The target is a pyridoxamine 5'-phosphate oxidase-related FMN-binding protein from Verrucomicrobiota.

Target sequence: MISIPDSFWEAFSQLKGPCILSTTDADGTPNSIYVGVLKRVGDQIVIVDSAFSKTRENLLRGSTCSFLFITEQFAAYQAKCTADYVEDDASIAAVQEWTPVTYSPKAVLKLNIQCIYTGATKIA

Starting nanobody, numbered sequentially along the chain: DVQLQASGGGSVQAGGSLRLSCVASQNISRFQYKGWYRQVPGSQRERVALIISFFTEYAGSVEGRFTISRDNAKNSIYLQMNNLKPEDSAVYYCRADGDGVYWGQGTQVTVSS

Predicted starting complex, target first:
């Protein structure tokens, strides 16, 4: 488990617009989607799956993830992650506390951050 | 360690308005989730409004009457409550989620007929 710099969480707190989640298909082809219902939980980024399709297939296969966001100041950040993708009732109930009711959770994606970039610079 | 201080409650006649405020001890931009909840004695705490990322949502019972907002410069979260009804009477709690889940102490709203 890496030590995540405070500067990353500062940047994360200032994210602008939807974020990008990337996974890999079985043949290694990248697949990317926008995600918006998410927050920090401890040292993880937790993302609500309401309507994942190919991304769900990739996560069930064990794909690693890339998570991109941009800040209000247009600074770009990337976290490369392993994923805990869970569908149990307890995990879904936990995210419902902070999920809009119109955004029906079907699963929970918990990102375990392995390394972090800002632009081309690795910061963790 | 984050503290949230809720204020702005009080007594008002039906049809009136109140604005609740919640001031954070840290920069509120650190909180991805902000919400307002309410509770009457003997009932479960009910979510009335939330902000997460760029989404805002309201409980059906308050939609069109209540507005949640934030002011990062003042480290504050607000709930504007218009056209208040007696059933809106409750203790109102603000909540913010960042590196943990934080709650305000509550502020009493009483709406009389």
């Amino acid at each position: 488990m890496i030590s995540i710099p405070d500067s990353f969480w500062e940047a994360f707190s200032q994210l602008k617009g939807p974020c990008i989640l990337s996974t890999t298909d079985a043949d290694g082809t990248p697949n990317s989607i926008y995600v918006g219902v998410l927050k920090r939980v401890g040292d993880q980024i937790v993302i609500v799956d309401s309507a994942f399709s190919k991304t769900r297939e990739n996560l069930l296969r064990g794909s690693t993830c890339s998570f991109l966001f941009i800040t209000e100041q247009f600074a770009a950040y990337q976290a490369k992650c392993t994923a805990d993708y869970v569908e149990d009732d307890a995990s879904i109930a936990a995210v419902q506390e902070w999920t809009p009711v119109t955004y029906s959770p079907k699963a929970v994606l918990k990102l375990n951050i392995q390394c972090i970039y800002t632009g081309a610079t690795k910061i963790a | 360690d984050v503290q949230l201080q809720a204020s702005g409650g009080g007594s008002v006649q039906a049809g009136g308005s109140l604005r609740l405020s919640c001031v954070a001890s840290q920069n509120i931009s650190r909180f991805q989730y902000k919400g307002w909840y309410r509770q009457v004695p003997g009932s479960q705490r009910e979510r009335v409004a939330l902000i997460i990322s760029f989404f805002t949502e309201y409980a059906g019972s308050v939609e069109g009457r209540f507005t949640i907002s934030r002011d990062n410069a003042k480290n504050s979260i607000y709930l504007q409550m218009n056209n208040l009804k007696p059933e809106d009477s409750a203790v109102y709690y603000c909540r913010a989620d960042g590196d943990g889940v934080y709650w305000g102490q509550g502020t009493q709203v009483t709406v009389s007929s």

All structures and outcomes here are computed, and none has been measured in the laboratory.

## Trial 1: Two arginines

Problem: The starting nanobody is the first baseline. What does Y33R/L50R, in CDR1 and CDR2, do to it?

Solution: Predicted binding is greatly reduced, and the complex cannot be modelled reliably. Binder Tyr33 and Leu50 lie against target Trp98 and Pro100, nonpolar rings that probably make poor partners for charged side chains.

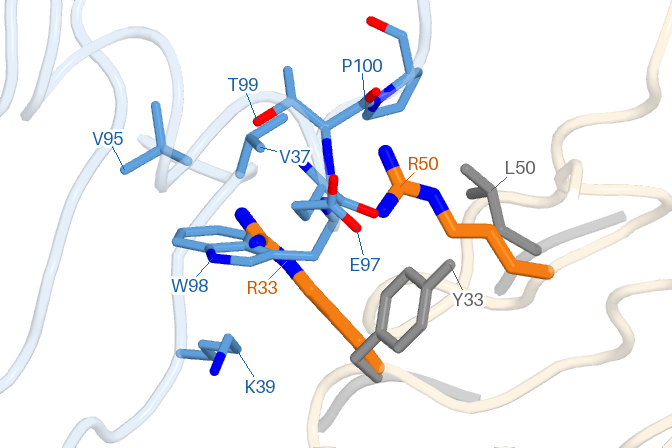
Y33R/L50R is laid onto the baseline pose near target Trp98 and Pro100, with old side chains gray, new ones orange and target residues blue. In every panel, a dashed line is a polar contact in that particular model; the text follows the consensus of the predictions, so the two can differ.

## Trial 2: Methionine and leucine

Problem: How does I52M/G98L, in CDR2 and CDR3, fare?

Solution: Computed binding goes down, with no dependable pose. In the baseline, Ile52 rests on target Trp98 and Pro100, while Gly98 only grazes target Arg40. Flexible methionine may fit less snugly, or leucine may disturb the loop.

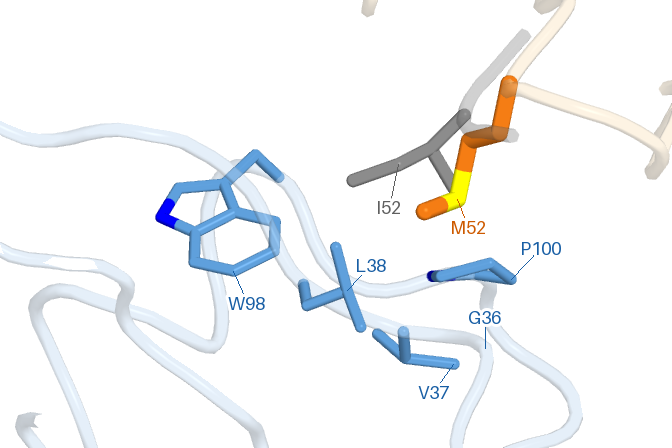
I52M is shown with target Val37, Trp98 and Pro100.

## Trial 3: Small polar residues

Problem: Does F55N/E57S in CDR2 help or hurt?

Solution: It is expected to hurt badly, and the binder's placement becomes uncertain. Phe55 covers target Gly36, Val37 and Tyr103. Glu57 lies along target Pro100 and Val101, hydrogen-bonding to the Val101 and Thr102 backbone and the Thr102 side chain. The shorter replacements probably cannot reach as far.

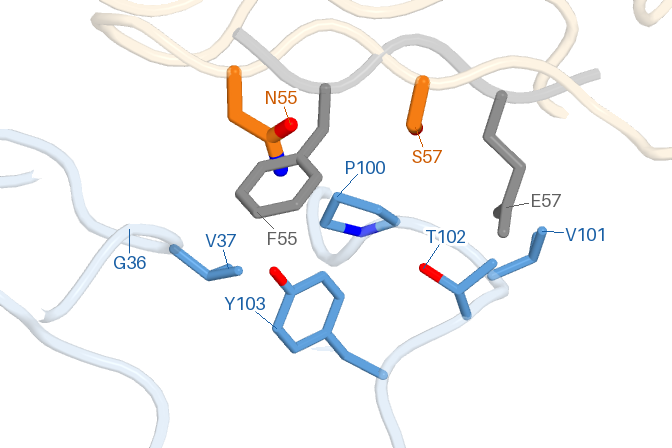
F55N/E57S is shown with target Val37, Val101, Thr102 and Tyr103.

## Trial 4: Arginine and histidine

Problem: What follows from Y33R/F54H, in CDR1 and CDR2?

Solution: Predicted binding drops sharply, again without a trustworthy pose. The pair replaces the ring touching target Trp98 and makes the ring against target Gly17, Pro18 and Gly36 more polar. Arg33, shared with trial 1, is a suspect but is never tested alone.

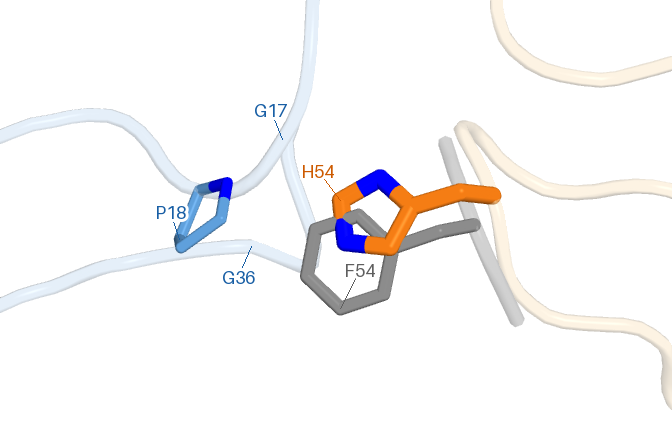
F54H is laid onto the baseline pose beside target Gly17, Pro18 and Gly36.

## Trial 5: Threonine and aspartate

Problem: What is the effect of S53T/F55D in CDR2?

Solution: The pair is predicted to weaken binding. Thr53 keeps serine's hydrogen bond to the target Gly36 backbone and also touches Leu15 and Leu38. Asp55 trades phenylalanine's packing for a hydrogen bond to target Tyr103, and binder Gln32 gains one to the target Arg40 backbone. The lost nonpolar cover may outweigh these gains.

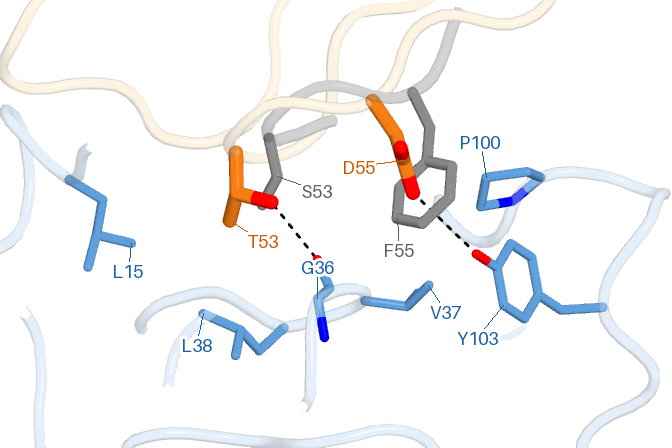
S53T/F55D is shown with target Leu15, Gly36, Leu38 and Tyr103.

## Trial 6: Isoleucine at 55

Problem: How does F55I alone, in CDR2, compare?

Solution: Predicted binding is improved, and F55I joins the baseline. Isoleucine meets the same target Gly36, Val37 and Tyr103, so a compact branched chain may fit better than a ring. Elsewhere, binder Arg70 gains a salt bridge to target Glu72, and binder Arg30 stops packing against target Ser13.

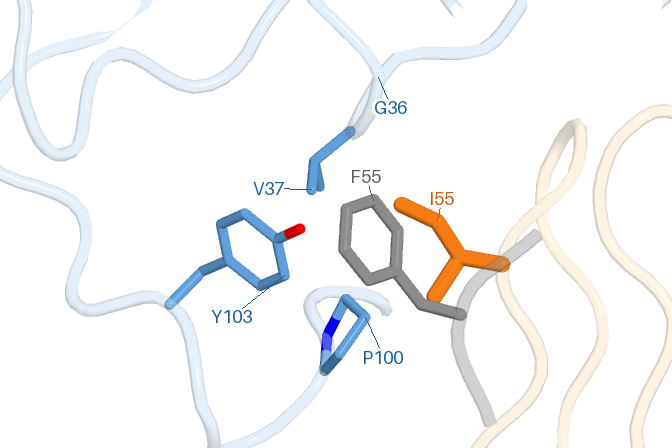
F55I is shown with target Gly36, Val37, Pro100 and Tyr103.

## Trial 7: A methyl and a hydroxyl

Problem: What does S29T/Y33F in CDR1 do?

Solution: Computed binding goes up, and both mutations are carried forward. Phe33 stays against target Trp98, so tyrosine's hydroxyl appears dispensable. Thr29 loses serine's backbone hydrogen bond to target Ser13 and only brushes Ser13 and Gln14, while the binder's Arg70 salt bridge disappears. These contacts do not explain the gain.

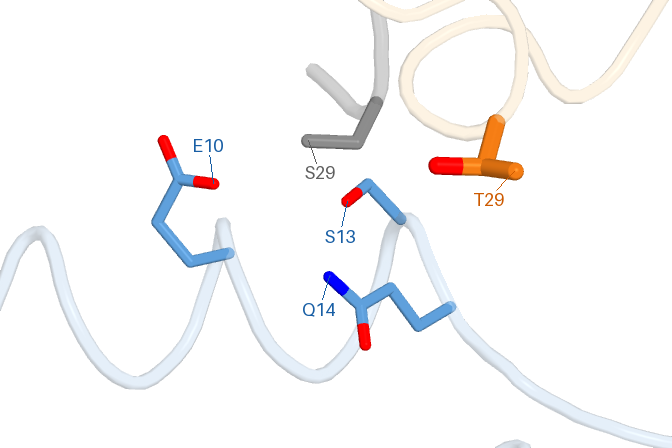
S29T is shown with target Glu10, Ser13 and Gln14.

## Trial 8: Different rings

Problem: How does the baseline respond to F33H/I52F, in CDR1 and CDR2?

Solution: Predicted binding is much reduced, and no reliable pose emerges. Both original residues touch target Trp98. Histidine may be too polar beside it, or phenylalanine too bulky for the space Ile52 fills.

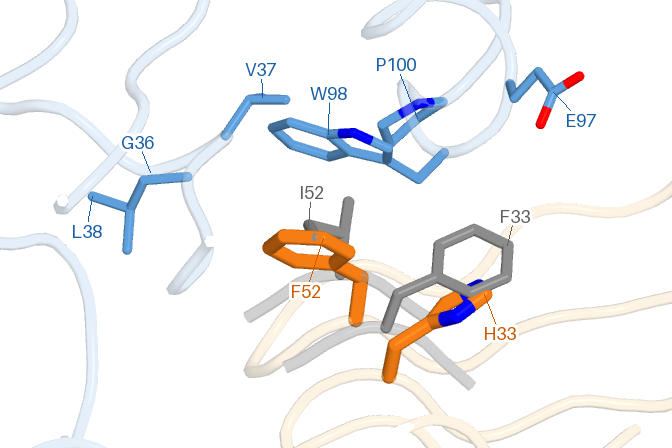
F33H/I52F is shown with target Val37, Trp98 and Pro100.

## Trial 9: Valine and aspartate

Problem: Does F33V/G98D, in CDR1 and CDR3, help or hurt?

Solution: It is expected to hurt. Val33 still reaches target Trp98 but offers less surface than a ring, and Asp98 merely skims target Lys39 and Arg40. New contacts, from binder Arg47 to the target Gln96 backbone and binder Ile52 to target Val37, apparently do not compensate.

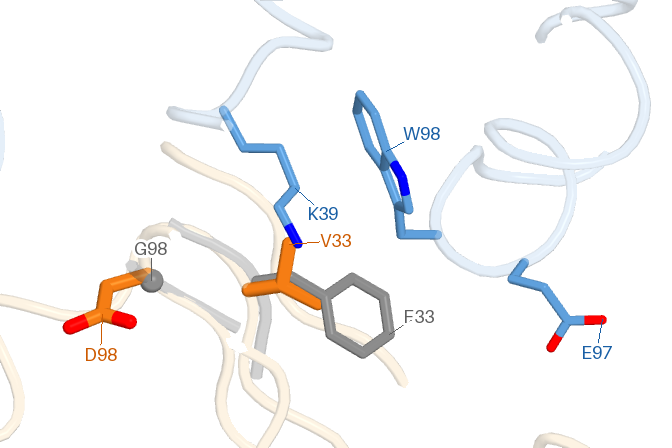
F33V/G98D is shown with target Lys39, Glu97 and Trp98.

## Trial 10: Nonpolar exchanges

Problem: What comes of L50I/I55M in CDR2?

Solution: Computed binding goes down steeply. Ile50 keeps leucine's contact with target Pro100. Met55 touches target Gly36, Val37 and Tyr103, whereas Ile55 in the current baseline model meets only Tyr103. The contacts do not account for the loss, though side-chain shape may matter.

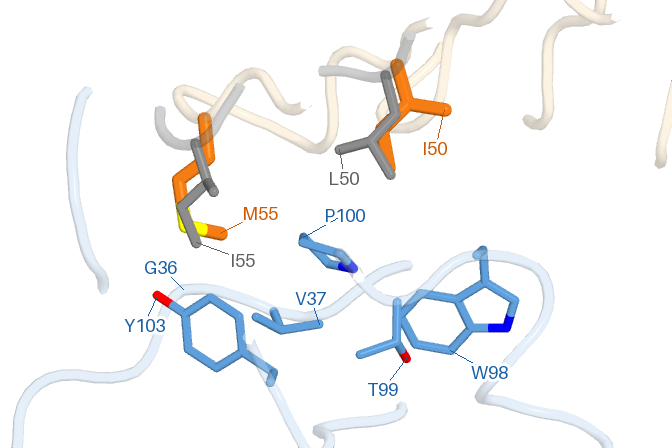
L50I/I55M is shown with target Gly36, Val37, Pro100 and Tyr103.

## Trial 11: Lysine and threonine

Problem: How does F33K/I52T, in CDR1 and CDR2, fare?

Solution: It is predicted to weaken binding severely, leaving the pose uncertain. A charge and a hydroxyl replace the nonpolar groups flanking target Trp98, which probably costs that residue its hydrophobic cover.

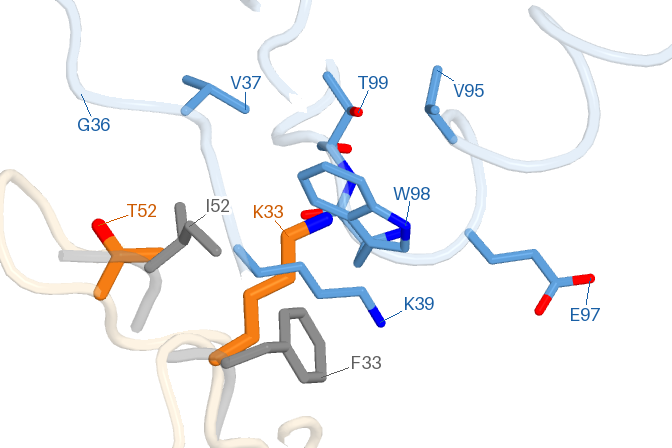
F33K/I52T is laid onto the baseline pose near target Val37 and Trp98.

## Trial 12: Leucine at 99

Problem: What does D99L in CDR3 do?

Solution: Predicted binding is reduced. Leucine packs against target Arg40, which aspartate hardly touches. The added contact may be worth less than a negative charge near that arginine.

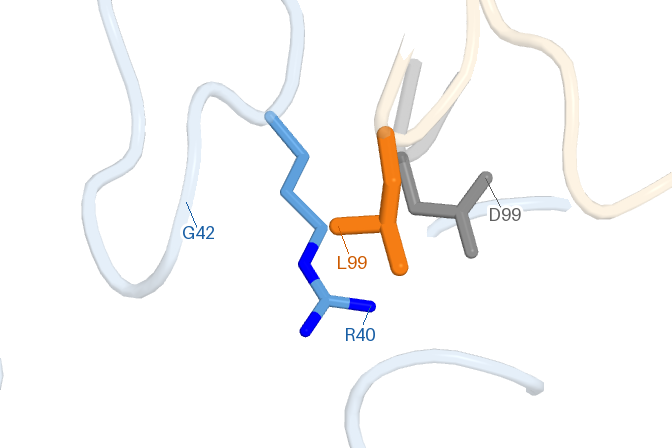
D99L is shown with target Arg40 and Gly42.

## Trial 13: Amide to acid

Problem: Is Q32E in CDR1 expected to help?

Solution: No, it is expected to hurt. Glu32 keeps the packing against target Phe12 and Lys39 but loses glutamine's hydrogen bond to the Arg40 backbone, plausibly because a carboxylate cannot donate one. An unfavorable approach of binder Arg95 to target Lys39 also disappears, without offsetting the loss.

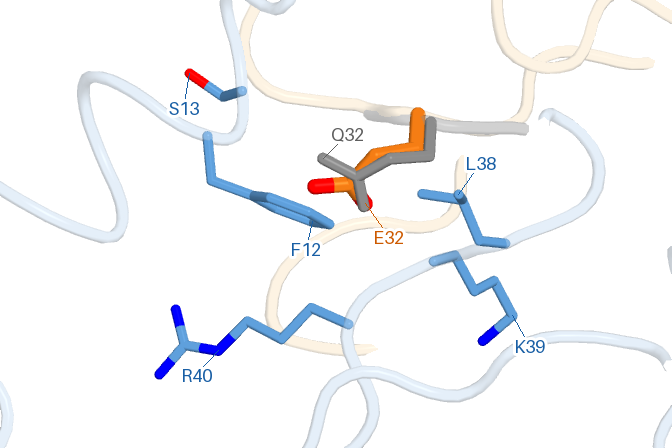
Q32E is shown with target Phe12, Lys39 and Arg40.

## Trial 14: Two threonines

Problem: What is the effect of G98T/D99T in CDR3?

Solution: Computed binding goes down, although binder Arg95 again avoids target Lys39. Thr98 only grazes target Arg40, and Thr99 shifts from a faint contact with Arg40 to one with Gly42. The loop seems to give up flexibility and charge for little return.

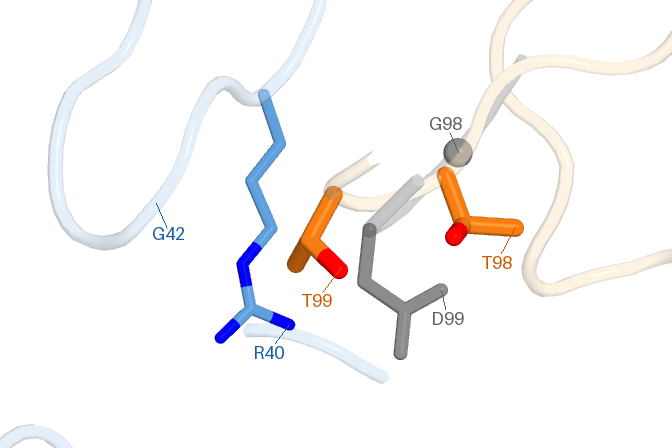
G98T/D99T is shown with target Arg40 and Gly42.

## Trial 15: Leucine and histidine

Problem: How does S53L/R95H, in CDR2 and CDR3, compare?

Solution: Predicted binding falls heavily, with no credible pose. Binder Ser53 hydrogen-bonds to the target Gly36 backbone, and binder Arg95, despite sitting near target Lys39, forms a salt bridge with target Glu97. Leucine has no polar group and histidine is mostly uncharged, so both links are probably compromised.

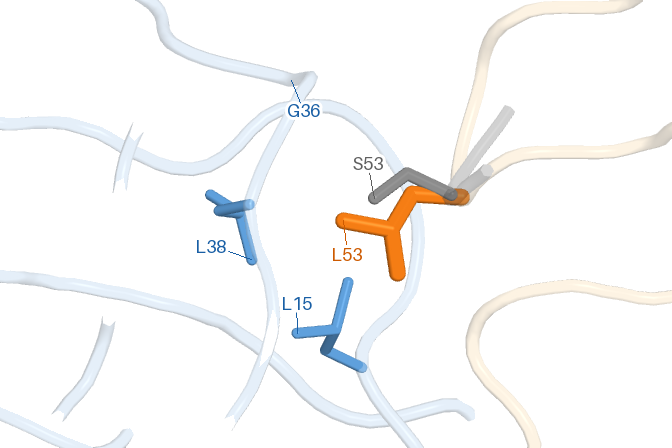
S53L is shown with target Leu15, Gly36 and Leu38.

## Trial 16: Neighbors in CDR2

Problem: What follows from I52L/S53H?

Solution: The pair is predicted to strengthen binding and enters the baseline. Leu52 keeps target Trp98 and exchanges Pro100 for Val37. His53 lies against target Leu15 and Leu38, hydrogen-bonding to the backbone of Leu38 instead of Gly36. Binder Arg30 and Gln32 gain hydrogen bonds to target Ser13, and binder Arg95 no longer crowds target Lys39. A ring that both packs and hydrogen-bonds may suit this strand, though neither mutation can be credited alone.

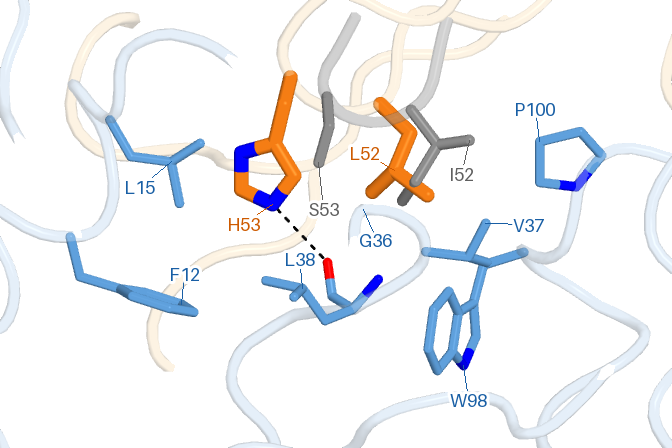
I52L/S53H is shown with target Leu15, Val37, Leu38 and Trp98.

## Trial 17: Glutamate at 98

Problem: What does G98E in CDR3 do?

Solution: Predicted binding is reduced. Like glycine, glutamate scarcely reaches target Arg40. Binder Asp99 now packs against that arginine, but binder Arg30 and Gln32 lose their hydrogen bonds to target Ser13. A side chain here may shift the whole binder slightly.

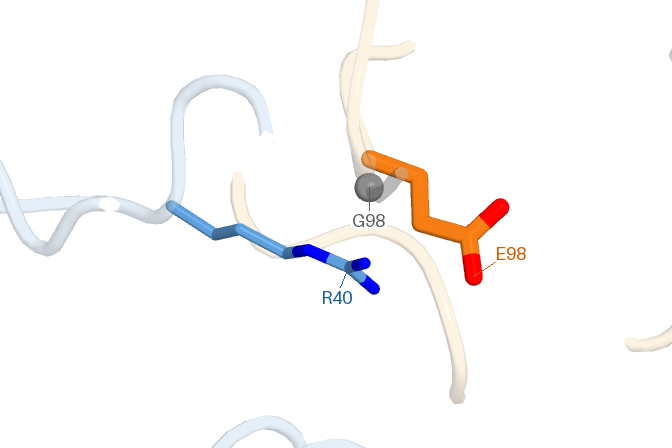
G98E is shown with target Arg40.

## Trial 18: Serine and tryptophan

Problem: How does R30S/H53W, in CDR1 and CDR2, fare?

Solution: Predicted binding is essentially unchanged, and the baseline stays. Ser30 loses the salt bridge to target Glu10 and the backbone hydrogen bond to Ser13. Trp53 keeps histidine's contacts and extends to target Phe12 and Ser13. A loss and a gain may cancel.

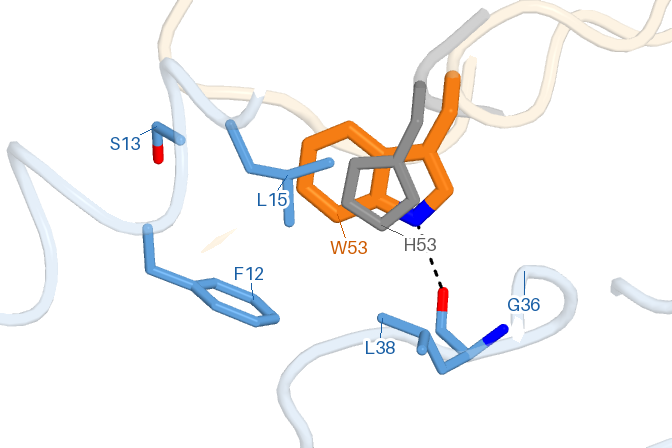
H53W is shown with target Phe12, Ser13, Leu15 and Leu38.

## Trial 19: Aspartate and isoleucine

Problem: Does R30D/F54I, in CDR1 and CDR2, help or hurt?

Solution: It is expected to hurt greatly. Asp30 gives up arginine's links to target Glu10 and Ser13, and its negative charge may repel Glu10. Ile54 keeps target Gly17 but loses phenylalanine's contact with Leu15.

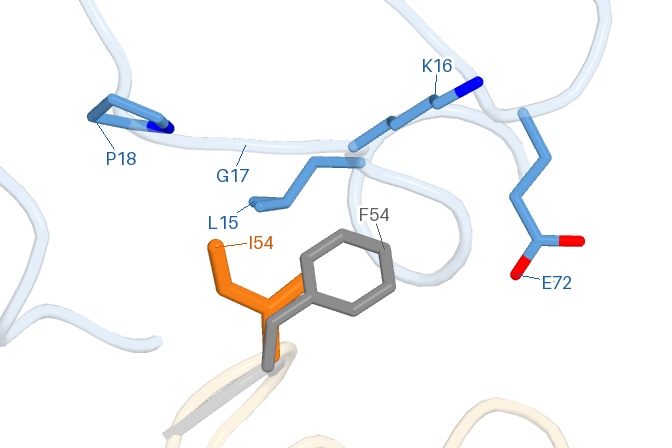
F54I is shown with target Leu15, Gly17 and Pro18.

## The resulting design

The best design is the baseline from trial 16, carrying S29T/Y33F/I52L/S53H/F55I. Its predicted binding is greatly improved over the start, and its interface is modelled with confidence.

Final sequence: DVQLQASGGGSVQAGGSLRLSCVASQNITRFQFKGWYRQVPGSQRERVALILHFITEYAGSVEGRFTISRDNAKNSIYLQMNNLKPEDSAVYYCRADGDGVYWGQGTQVTVSS

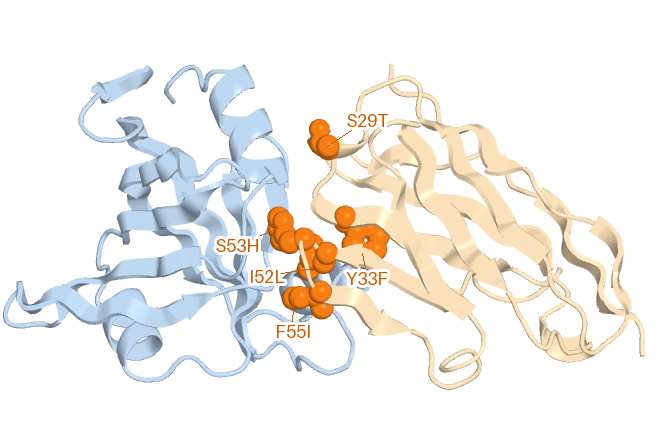
The final complex is shown with the target pale blue, the binder pale orange and the side chains that differ from the start as orange spheres.

## What this target wants

The predictions favor nonpolar cover for target Val37, Trp98 and Pro100: binder Phe33, Leu50, Leu52 and Ile55, the last settling against Pro100 in the final model. Near target Leu15, they favor Phe54 and a hydrogen-bonding ring at 53, either histidine or possibly tryptophan.

Polar contacts surround this core. Binder Arg30, Arg95 and Asp97 pair with target Glu10, Glu97 and Lys39, respectively. Binder Gln32 hydrogen-bonds to target Ser13 and the Arg40 backbone, and binder Glu57 to target Val101 and Thr102. Framework Tyr37 and Arg47 hold the target backbone around Glu97.

The predictions disfavor Glu32 and every tested replacement of binder Gly98 or Asp99. They also argue against charged or polar residues at binder positions 33, 50, 52 and 55, although that evidence comes from paired mutations. Even nonpolar exchanges there can lower computed binding, so shape appears to matter alongside chemistry.